The target is a bacterial methyltransferase domain-containing protein: MATLEFGEEGARQVERTYATPDVVAQRAQVLALLAPQAGERVLDIGSGPGYLAESIADAVGPTGAVHGLDPSEAMNALAKARCTSRPWVHIQ

The starting binder is an antibody Fv: VH: EVQLLESGGGLVQPGGSLRLSCAASGFTFSDHWMSWVRQAPGKGLEWVSTINPDGSYSYDAESVKGRFTISRDNSKNTLYLQMNSLRAEDTAVYYCAKDEEVLISIRMIPIFDPWGQGTLVTVSS VL: QSALTQPRSVSGSPGQSVTISCTGTRSDVGNLNYVSWYQQHPGKAPKVIIYDVSKRPSGVPDRFSGSKSGNTASLTISGLQAEDEADYYCSAIGKYGHLFGGGTKVTVL

Modelled complex:
């Protein structure tokens, strides 16, 4: 899904899929296992539309960092928009 | 060999402004977070401000927020601290420090290594 | 008040051990994850001697050791030597700032 090349419409469809109850629950489990702490600088590989990066960013706070990596420019645009209020998130 | 050389300290009156510089060499400056840490005479260490590698993000201690601005020029390998509205309690030796990232499992944490030798800022009438 | 509390001073004779405590007193320091210790000789810049609670950078003697229990981190200097006379600071990362303890002066008698 995150590795597929697709246009802006396809990216928004993937974004909607990431907001479904099953994917939200899966993301919460990943976040609980990661247990990010204040000040940590964390790499998020395959960050997609930025939901996990946003959650990690809130946990590490302004003294930390999240580096989101995704090959899709369309995904990166959505992730940047989602994380715009959290300037310690760096999407590429 | 990593070197950090601070400059721009001096005597300034309350309400005045001063700009500190830190010249960096011996490492790829643009790859690293940088910080300012200060020490009032006879007192302990106090973190002041930190900036990320490309200069797009920074954060400040509450005591200086709105008055001090950290910045960098990666083409000149130089870190800056613009200090405005100076107060007597800002009197200190100001150190430039490189934030060394150490890997702990799948995440990184910063430590300050190395430090420059410091530049003295005195704020008095 | 400092978020990290250290004793103002400790002293020992050459060859003895001294221990410096660092206690987190505020919720924003958490349980002292990733505590570091800095040594500062008079007129010199600080240098890191312990990171991640107990790890030593290359070149730091193994007579420097660190530990943590609950909200208290400890630096122990065994086999105390004259050159260990310095100020020692603990440091932790809070969500909104980097924190230092108030510092502990180690005196070698």
């Amino acid at each position: 899904m995150a590795t597929l090349e697709f246009g802006e419409e396809g990216a928004r469809q993937v974004e909607r899929t990431y907001a479904t109850p099953d994917v939200v629950a899966q993301r919460a489990q990943v976040l609980a296992l990661l247990a990010p702490q204040a000040g940590e600088r964390v790499l998020d590989i395959g960050s997609g539309p930025g939901y996990l990066a946003e959650s990690i960013a809130d946990a590490v706070g302004p003294t930390g960092a999240v580096h989101g990596l995704d090959p899709s420019e369309a995904m990166n645009a959505l992730a940047k928009a989602r994380c715009t209020s959290r300037p310690w998130v760096h999407i590429q | 060999e990593v070197q950090l050389l601070e400059s721009g300290g001096g005597l300034v009156q309350p309400g005045g402004s001063l700009r500190l510089s830190c010249a960096a060499s011996g490492f790829t400056f643009s790859d690293h977070w940088m910080s300012w840490v200060r020490q009032a005479p006879g007192k302990g260490l106090e973190w002041v401000s930190t900036i990320n590698p490309d200069g797009s993000y920074s954060y400040d201690a509450e005591s200086v927020k709105g008055r001090f601005t950290i910045s960098r020029d990666n083409s000149k390998n130089t870190l800056y601290l613009q200090m405005n509205s100076l107060r007597a309690e800002d009197t200190a030796v100001y150190y430039c420090a490189k934030d060394e990232e150490v890997l702990i499992s799948i995440r990184m944490i910063p430590i300050f290594d190395p430090w420059g030798q410091g530049t003295l800022v005195t704020v008095s009438s | 008040q400092s978020a990290l509390t250290q004793p103002r001073s400790v002293s020992g004779s050459p060859g003895q051990s001294v221990t410096i405590s660092c206690t987190g007193t505020r919720s924003d320091v958490g349980n002292l994850n990733y505590v570091s210790w800095y040594q500062q000789h008079p007129g010199k810049a600080p240098k890191v001697i312990i990171y991640d609670v107990s790890k030593r950078p290359s070149g730091v003697p193994d007579r420097f050791s660190g530990s943590k229990s609950g909200n208290t981190a400890s630096l122990t200097i065994s086999g105390l030597q004259a050159e260990d006379e310095a100020d020692y600071y603990c440091s932790a990362i809070g969500k909104y700032g980097h924190l230092f303890g108030g510092g502990t002066k180690v005196t070698v008698l």

The site consists mainly of the target's Leu34 to Val42 and Asp58 to Ala65, with Pro87, Trp88 and His90 alongside. It offers the charges of Glu40 and Arg41 and stretches of loop backbone. Binder residues are marked heavy or light, all others are the target's, and numbering is sequential along each chain. All structures and outcomes here come from computation, not experiment.

Problem: Heavy Trp33 rests against Arg41 and Ala65. Does heavy W33R make this binder stickier to the target?

Solution: No, it is predicted to be about equally sticky. The arginine hydrogen-bonds to the Thr63 backbone, while heavy Tyr59 loses its bond there and heavy Asp99 loses its salt bridge to Arg41. Gains and losses may cancel.

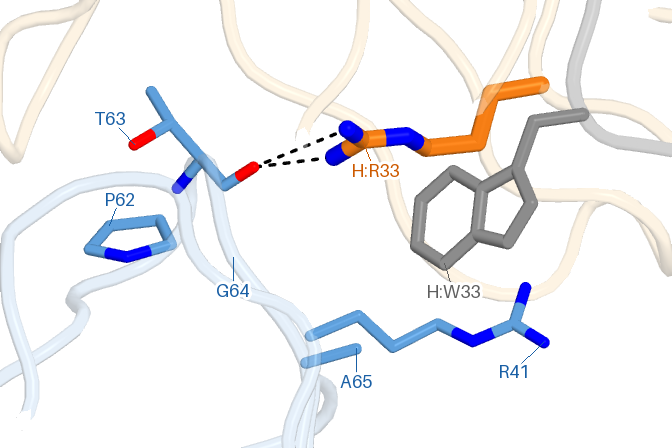
Heavy W33R near Arg41 and Thr63, with the old side chain gray, the new one orange and target residues blue. In every panel, a dashed line is a polar contact in that particular model; the text goes by what most predictions agree on, which may be fewer bonds.

Problem: Heavy Tyr57 hydrogen-bonds to the Pro62 backbone and lies against Pro87 and Trp88. Would swapping the parent sequence for the heavy Y57R candidate improve our hit?

Solution: No, a large setback is predicted. The candidate cannot be placed reliably, perhaps because arginine poorly imitates a ring against proline and tryptophan.

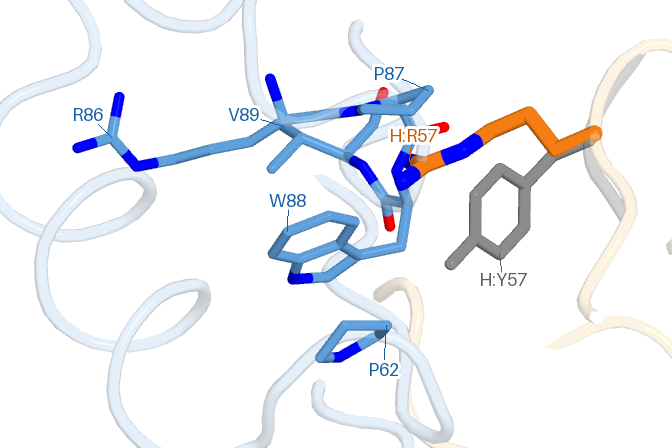
Heavy Y57R laid onto the parent's pose, near Pro62, Pro87 and Trp88.

Problem: Heavy Met108 shares a backbone-to-backbone hydrogen bond with Arg41. Which direction does affinity move with heavy M108Y?

Solution: Predicted affinity stays about where it is. The bond persists, presumably because it needs no particular side chain.

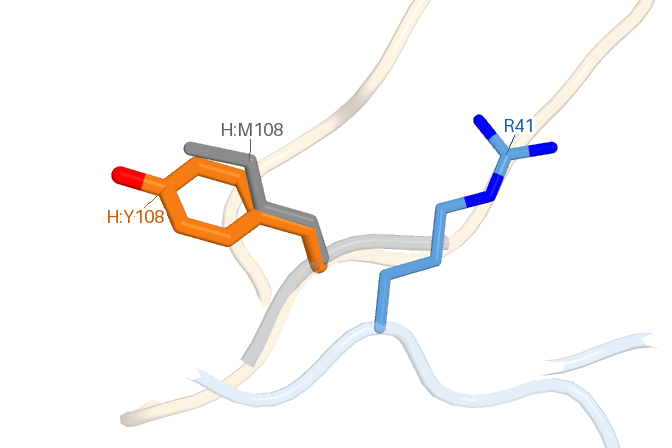
Heavy M108Y beside Arg41.

Problem: Heavy Tyr57 meets Pro62, Pro87 and Trp88, while heavy Glu101 forms a salt bridge with Arg41. Could heavy Y57V with heavy E101D give a tighter hold?

Solution: No, the modelled hold is far looser, with no dependable structure. Both shorter side chains may fall short of their partners, but their effects cannot be separated.

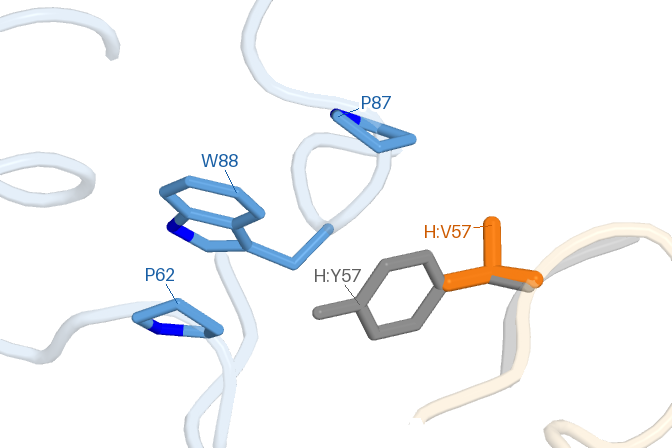
Heavy Y57V overlaid on the parent's pose, near Pro62, Pro87 and Trp88.

Problem: Heavy Y57I alone puts a branched hydrocarbon where the ring meets Pro87 and Trp88. What verdict describes the binding consequence?

Solution: Decline, predicted to be steep. The new contacts are uncertain, but hydrophobicity alone seems no substitute for tyrosine's flat ring and hydroxyl.

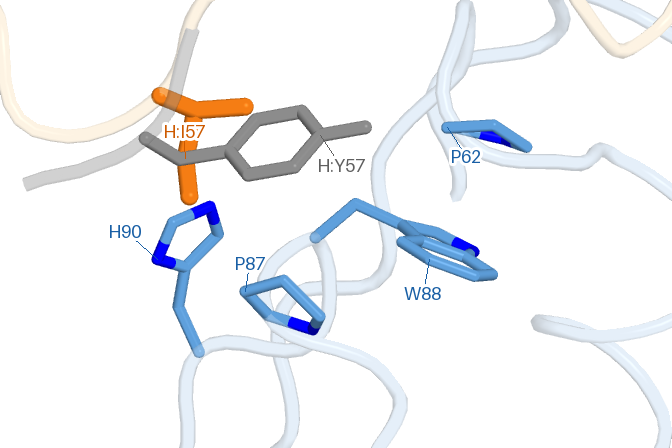
Heavy Y57I with Pro62, Pro87, Trp88 and His90.

Problem: Heavy Y57K offers a flexible, charged chain to the same tyrosine's partners, Pro62, Pro87 and Trp88. Is binding gained or reduced?

Solution: Greatly reduced, in the prediction, and no trustworthy pose emerges. Lysine can donate hydrogen bonds but probably cannot reproduce aromatic packing.

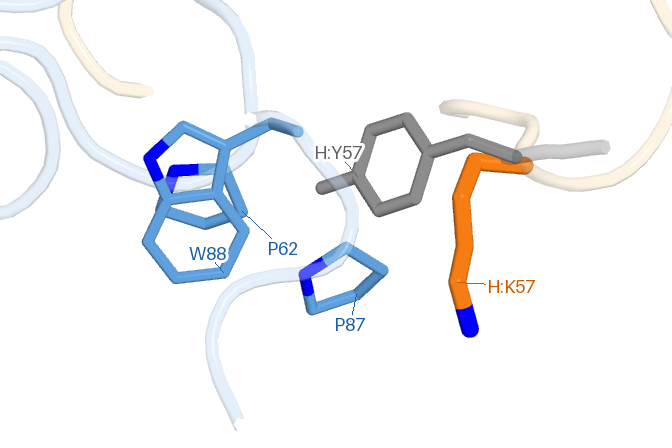
Heavy Y57K with Pro62, Pro87 and Trp88.

Problem: Light Lys95 touches Ala38, Ala59 and Gly61, hydrogen-bonds to the Asp58 backbone, and holds Thr63 through its own backbone. Does light K95V make the binder stickier?

Solution: No, it is predicted to be much less sticky, and its placement is unclear. Valine lacks the length and amine that likely let lysine reach a carbonyl near the helix end.

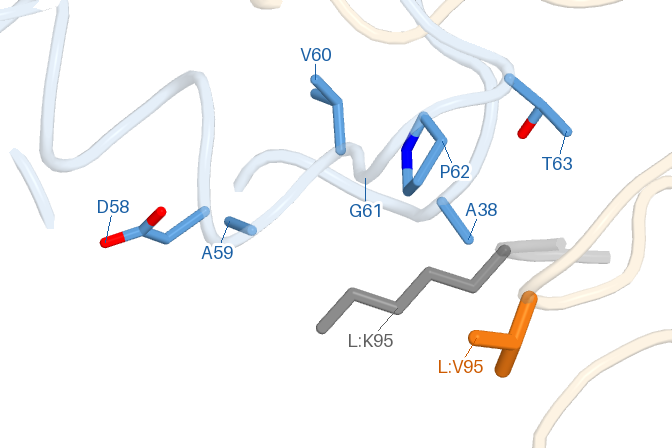
Light K95V laid onto the parent's pose, near Ala38 and Asp58 to Thr63.

Problem: Heavy Arg107 hydrogen-bonds to the backbones of Leu34 and Ala35 and forms a salt bridge with Glu40. Would the heavy R107F candidate improve our hit?

Solution: No, it is a major computed setback, without a credible pose. Phenylalanine supplies neither charge nor side-chain hydrogen bonds, which probably explains the loss.

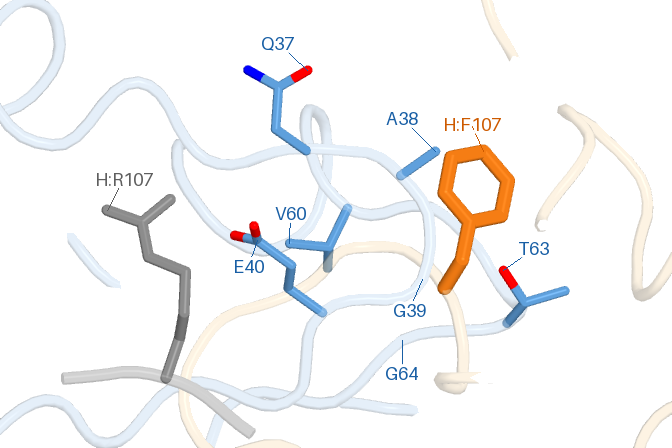
Heavy R107F overlaid on the parent's pose, near Gln37, Gly39 and Glu40.

Problem: Heavy R107Y puts a hydroxyl-bearing ring where arginine engages Leu34, Ala35 and Glu40. Which direction does affinity move?

Solution: Sharply downward, by prediction. The contacts are unresolved, but a neutral hydroxyl apparently cannot replace a charged group that serves several acceptors at once.

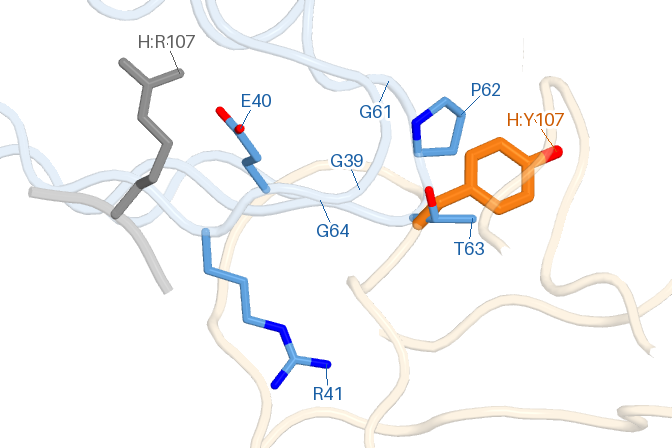
Heavy R107Y laid onto the parent's pose, near Gly39, Glu40 and Arg41.

Problem: Light Lys95 stretches past Ala59 and Gly61 to the Asp58 backbone. Could the small, polar replacement light K95S give a tighter hold?

Solution: No, a much looser hold is expected, and no reliable arrangement appears. Like valine, serine suggests that this position needs reach, positive charge or both.

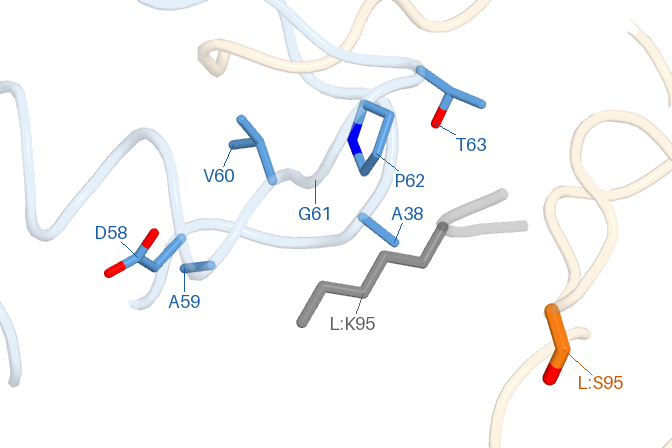
Light K95S overlaid on the parent's pose, near Asp58, Ala59 and Gly61.

Problem: Heavy Glu101 pairs with Arg41, and heavy Arg107 with Glu40. What verdict describes the binding consequence of heavy E101W with heavy R107Y?

Solution: Decline, a large predicted one, with the pose in doubt. Neither ring can form a salt bridge, though heavy R107Y is damaging alone, so the tryptophan's share is unknown.

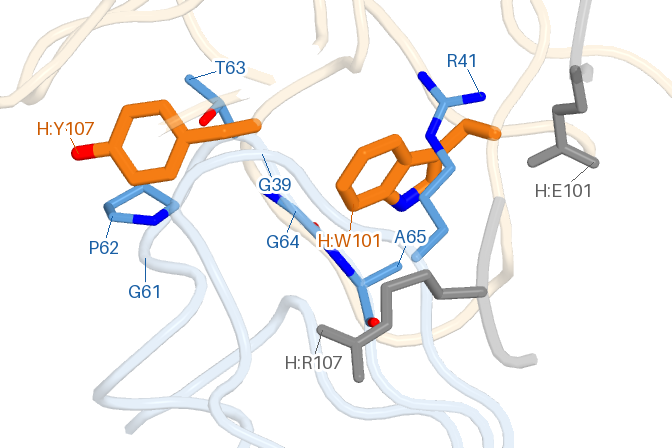
Heavy R107Y and E101W laid onto the parent's pose, near Gly39, Arg41 and Thr63.

Problem: Heavy Asp99 also forms a salt bridge with Arg41. Is binding gained or reduced with heavy D99Y?

Solution: Predicted binding is reduced, and the new contacts cannot be trusted. The heavy W33R candidate loses this bridge at no net cost, so tyrosine's bulk may be part of the trouble.

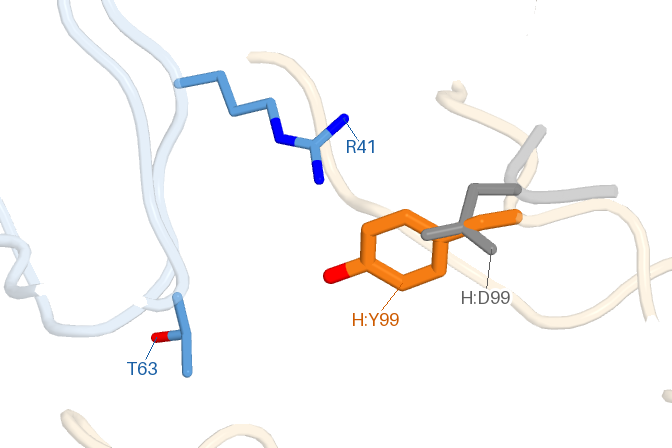
Heavy D99Y with Arg41 and Thr63.

Problem: Heavy Met108 bonds to the Arg41 backbone, and heavy Pro110 leans on that same residue. Does heavy M108G with heavy P110L make the binder stickier?

Solution: No, about equally sticky in the model. Both contacts survive, and heavy Ile106 gains a backbone bond with Leu43, possibly offsetting the loss of heavy Asp99's salt bridge.

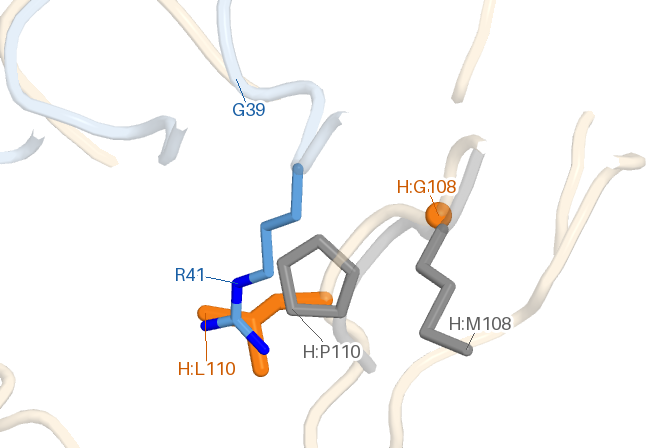
Heavy M108G and P110L with Gly39 and Arg41.

Problem: Heavy Tyr59 touches Thr63 and hydrogen-bonds to its backbone, while light Tyr34 touches and hydrogen-bonds to Glu40. Would heavy Y59L with light Y34H improve on the parent sequence?

Solution: Yes, an improvement is predicted, and both replacements join the parent sequence. Heavy Leu59 gives up the hydrogen bond but nestles against Pro62 as well as Thr63, and light His34 keeps the Glu40 contacts. Better nonpolar fit may help, but neither replacement can be credited alone.

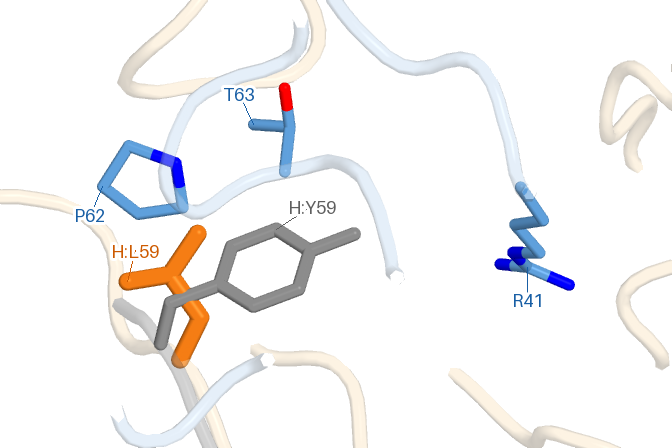
Heavy Y59L with Arg41, Pro62 and Thr63.

Problem: In this new parent sequence, heavy Glu101 still lies against Arg41 in a salt bridge. Which direction does affinity move with heavy E101K?

Solution: Computed affinity moves far downward, leaving no convincing pose. Reversing the charge likely turns attraction to Arg41 into repulsion.

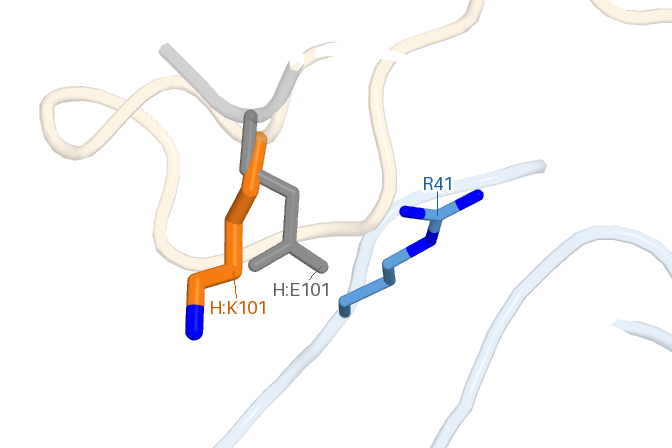
Heavy E101K overlaid on the parent's pose, beside Arg41.

Problem: Heavy Met108 meets Arg41 backbone to backbone. Could heavy M108R give a tighter hold?

Solution: Yes, the predicted hold is tighter, and the replacement is carried forward. Heavy Arg108 makes just the same backbone bond, so the contacts do not explain the gain.

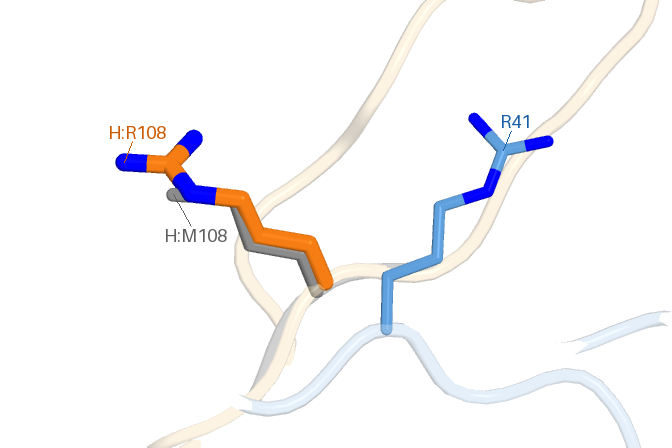
Heavy M108R beside Arg41.

Problem: Light Ile93 sits against Gly39. What verdict describes the binding consequence of light I93L?

Solution: Improvement, by prediction, and this candidate becomes the parent sequence. Leucine still touches Gly39, the backbones of light Tyr96 and light Gly97 gain hydrogen bonds to Thr63, and heavy Tyr57 reaches His90. Moving the side chain's branch point may let the light-chain loop settle closer.

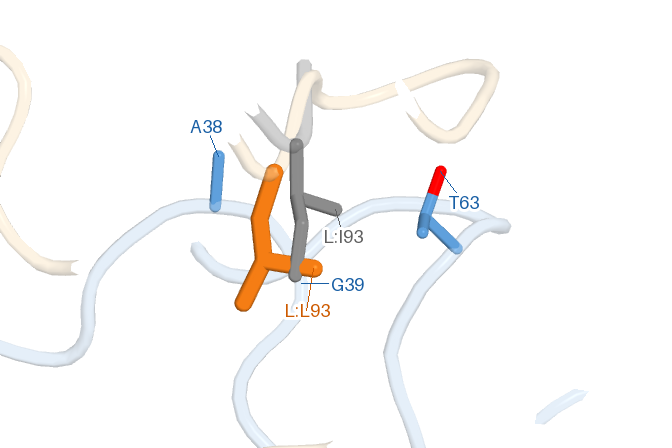
Light I93L with Ala38, Gly39 and Thr63.

Problem: Heavy Arg107 now lies against Leu34 and Glu40, keeping its salt bridge and its bonds to the target backbone. Is binding gained or reduced with heavy R107G?

Solution: Predicted binding is greatly reduced, so the parent sequence stays. Glycine makes no lasting contact, and light Tyr96 and light Gly97 lose their bonds to Thr63, suggesting that the arginine steadies the wider interface.

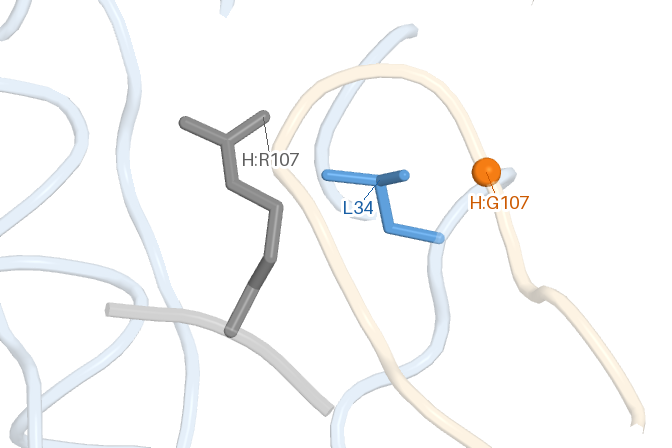
Heavy R107G near Leu34, with the parent binder laid onto the new pose.

The best design carries heavy Y59L, heavy M108R, light Y34H and light I93L: VH: EVQLLESGGGLVQPGGSLRLSCAASGFTFSDHWMSWVRQAPGKGLEWVSTINPDGSYSLDAESVKGRFTISRDNSKNTLYLQMNSLRAEDTAVYYCAKDEEVLISIRRIPIFDPWGQGTLVTVSS VL: QSALTQPRSVSGSPGQSVTISCTGTRSDVGNLNHVSWYQQHPGKAPKVIIYDVSKRPSGVPDRFSGSKSGNTASLTISGLQAEDEADYYCSALGKYGHLFGGGTKVTVL

It is predicted to bind far better than the starting antibody, with moderate confidence in the modelled interface.

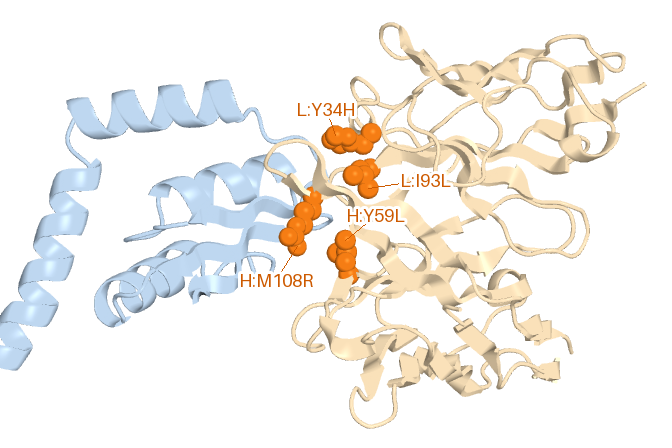
The whole final complex, with the target pale blue, the binder pale orange and side chains that differ from the start as orange spheres.

What, then, does this target want? The predictions favor arginine at heavy 107 for Glu40 and the nearby backbone, tyrosine at heavy 57 for Pro62, Pro87 and Trp88, and lysine at light 95 to reach Asp58. They favor acidic residues at heavy 99 and 101, facing Arg41. Leucine suits light 93, as does leucine at heavy 59 together with histidine at light 34. Heavy 108 makes contact through its backbone and tolerates varied side chains, with arginine preferred.

They discourage aliphatic or basic replacements at heavy 57, rings or glycine at heavy 107, short side chains at light 95, a bulky ring at heavy 99 and positive charge at heavy 101.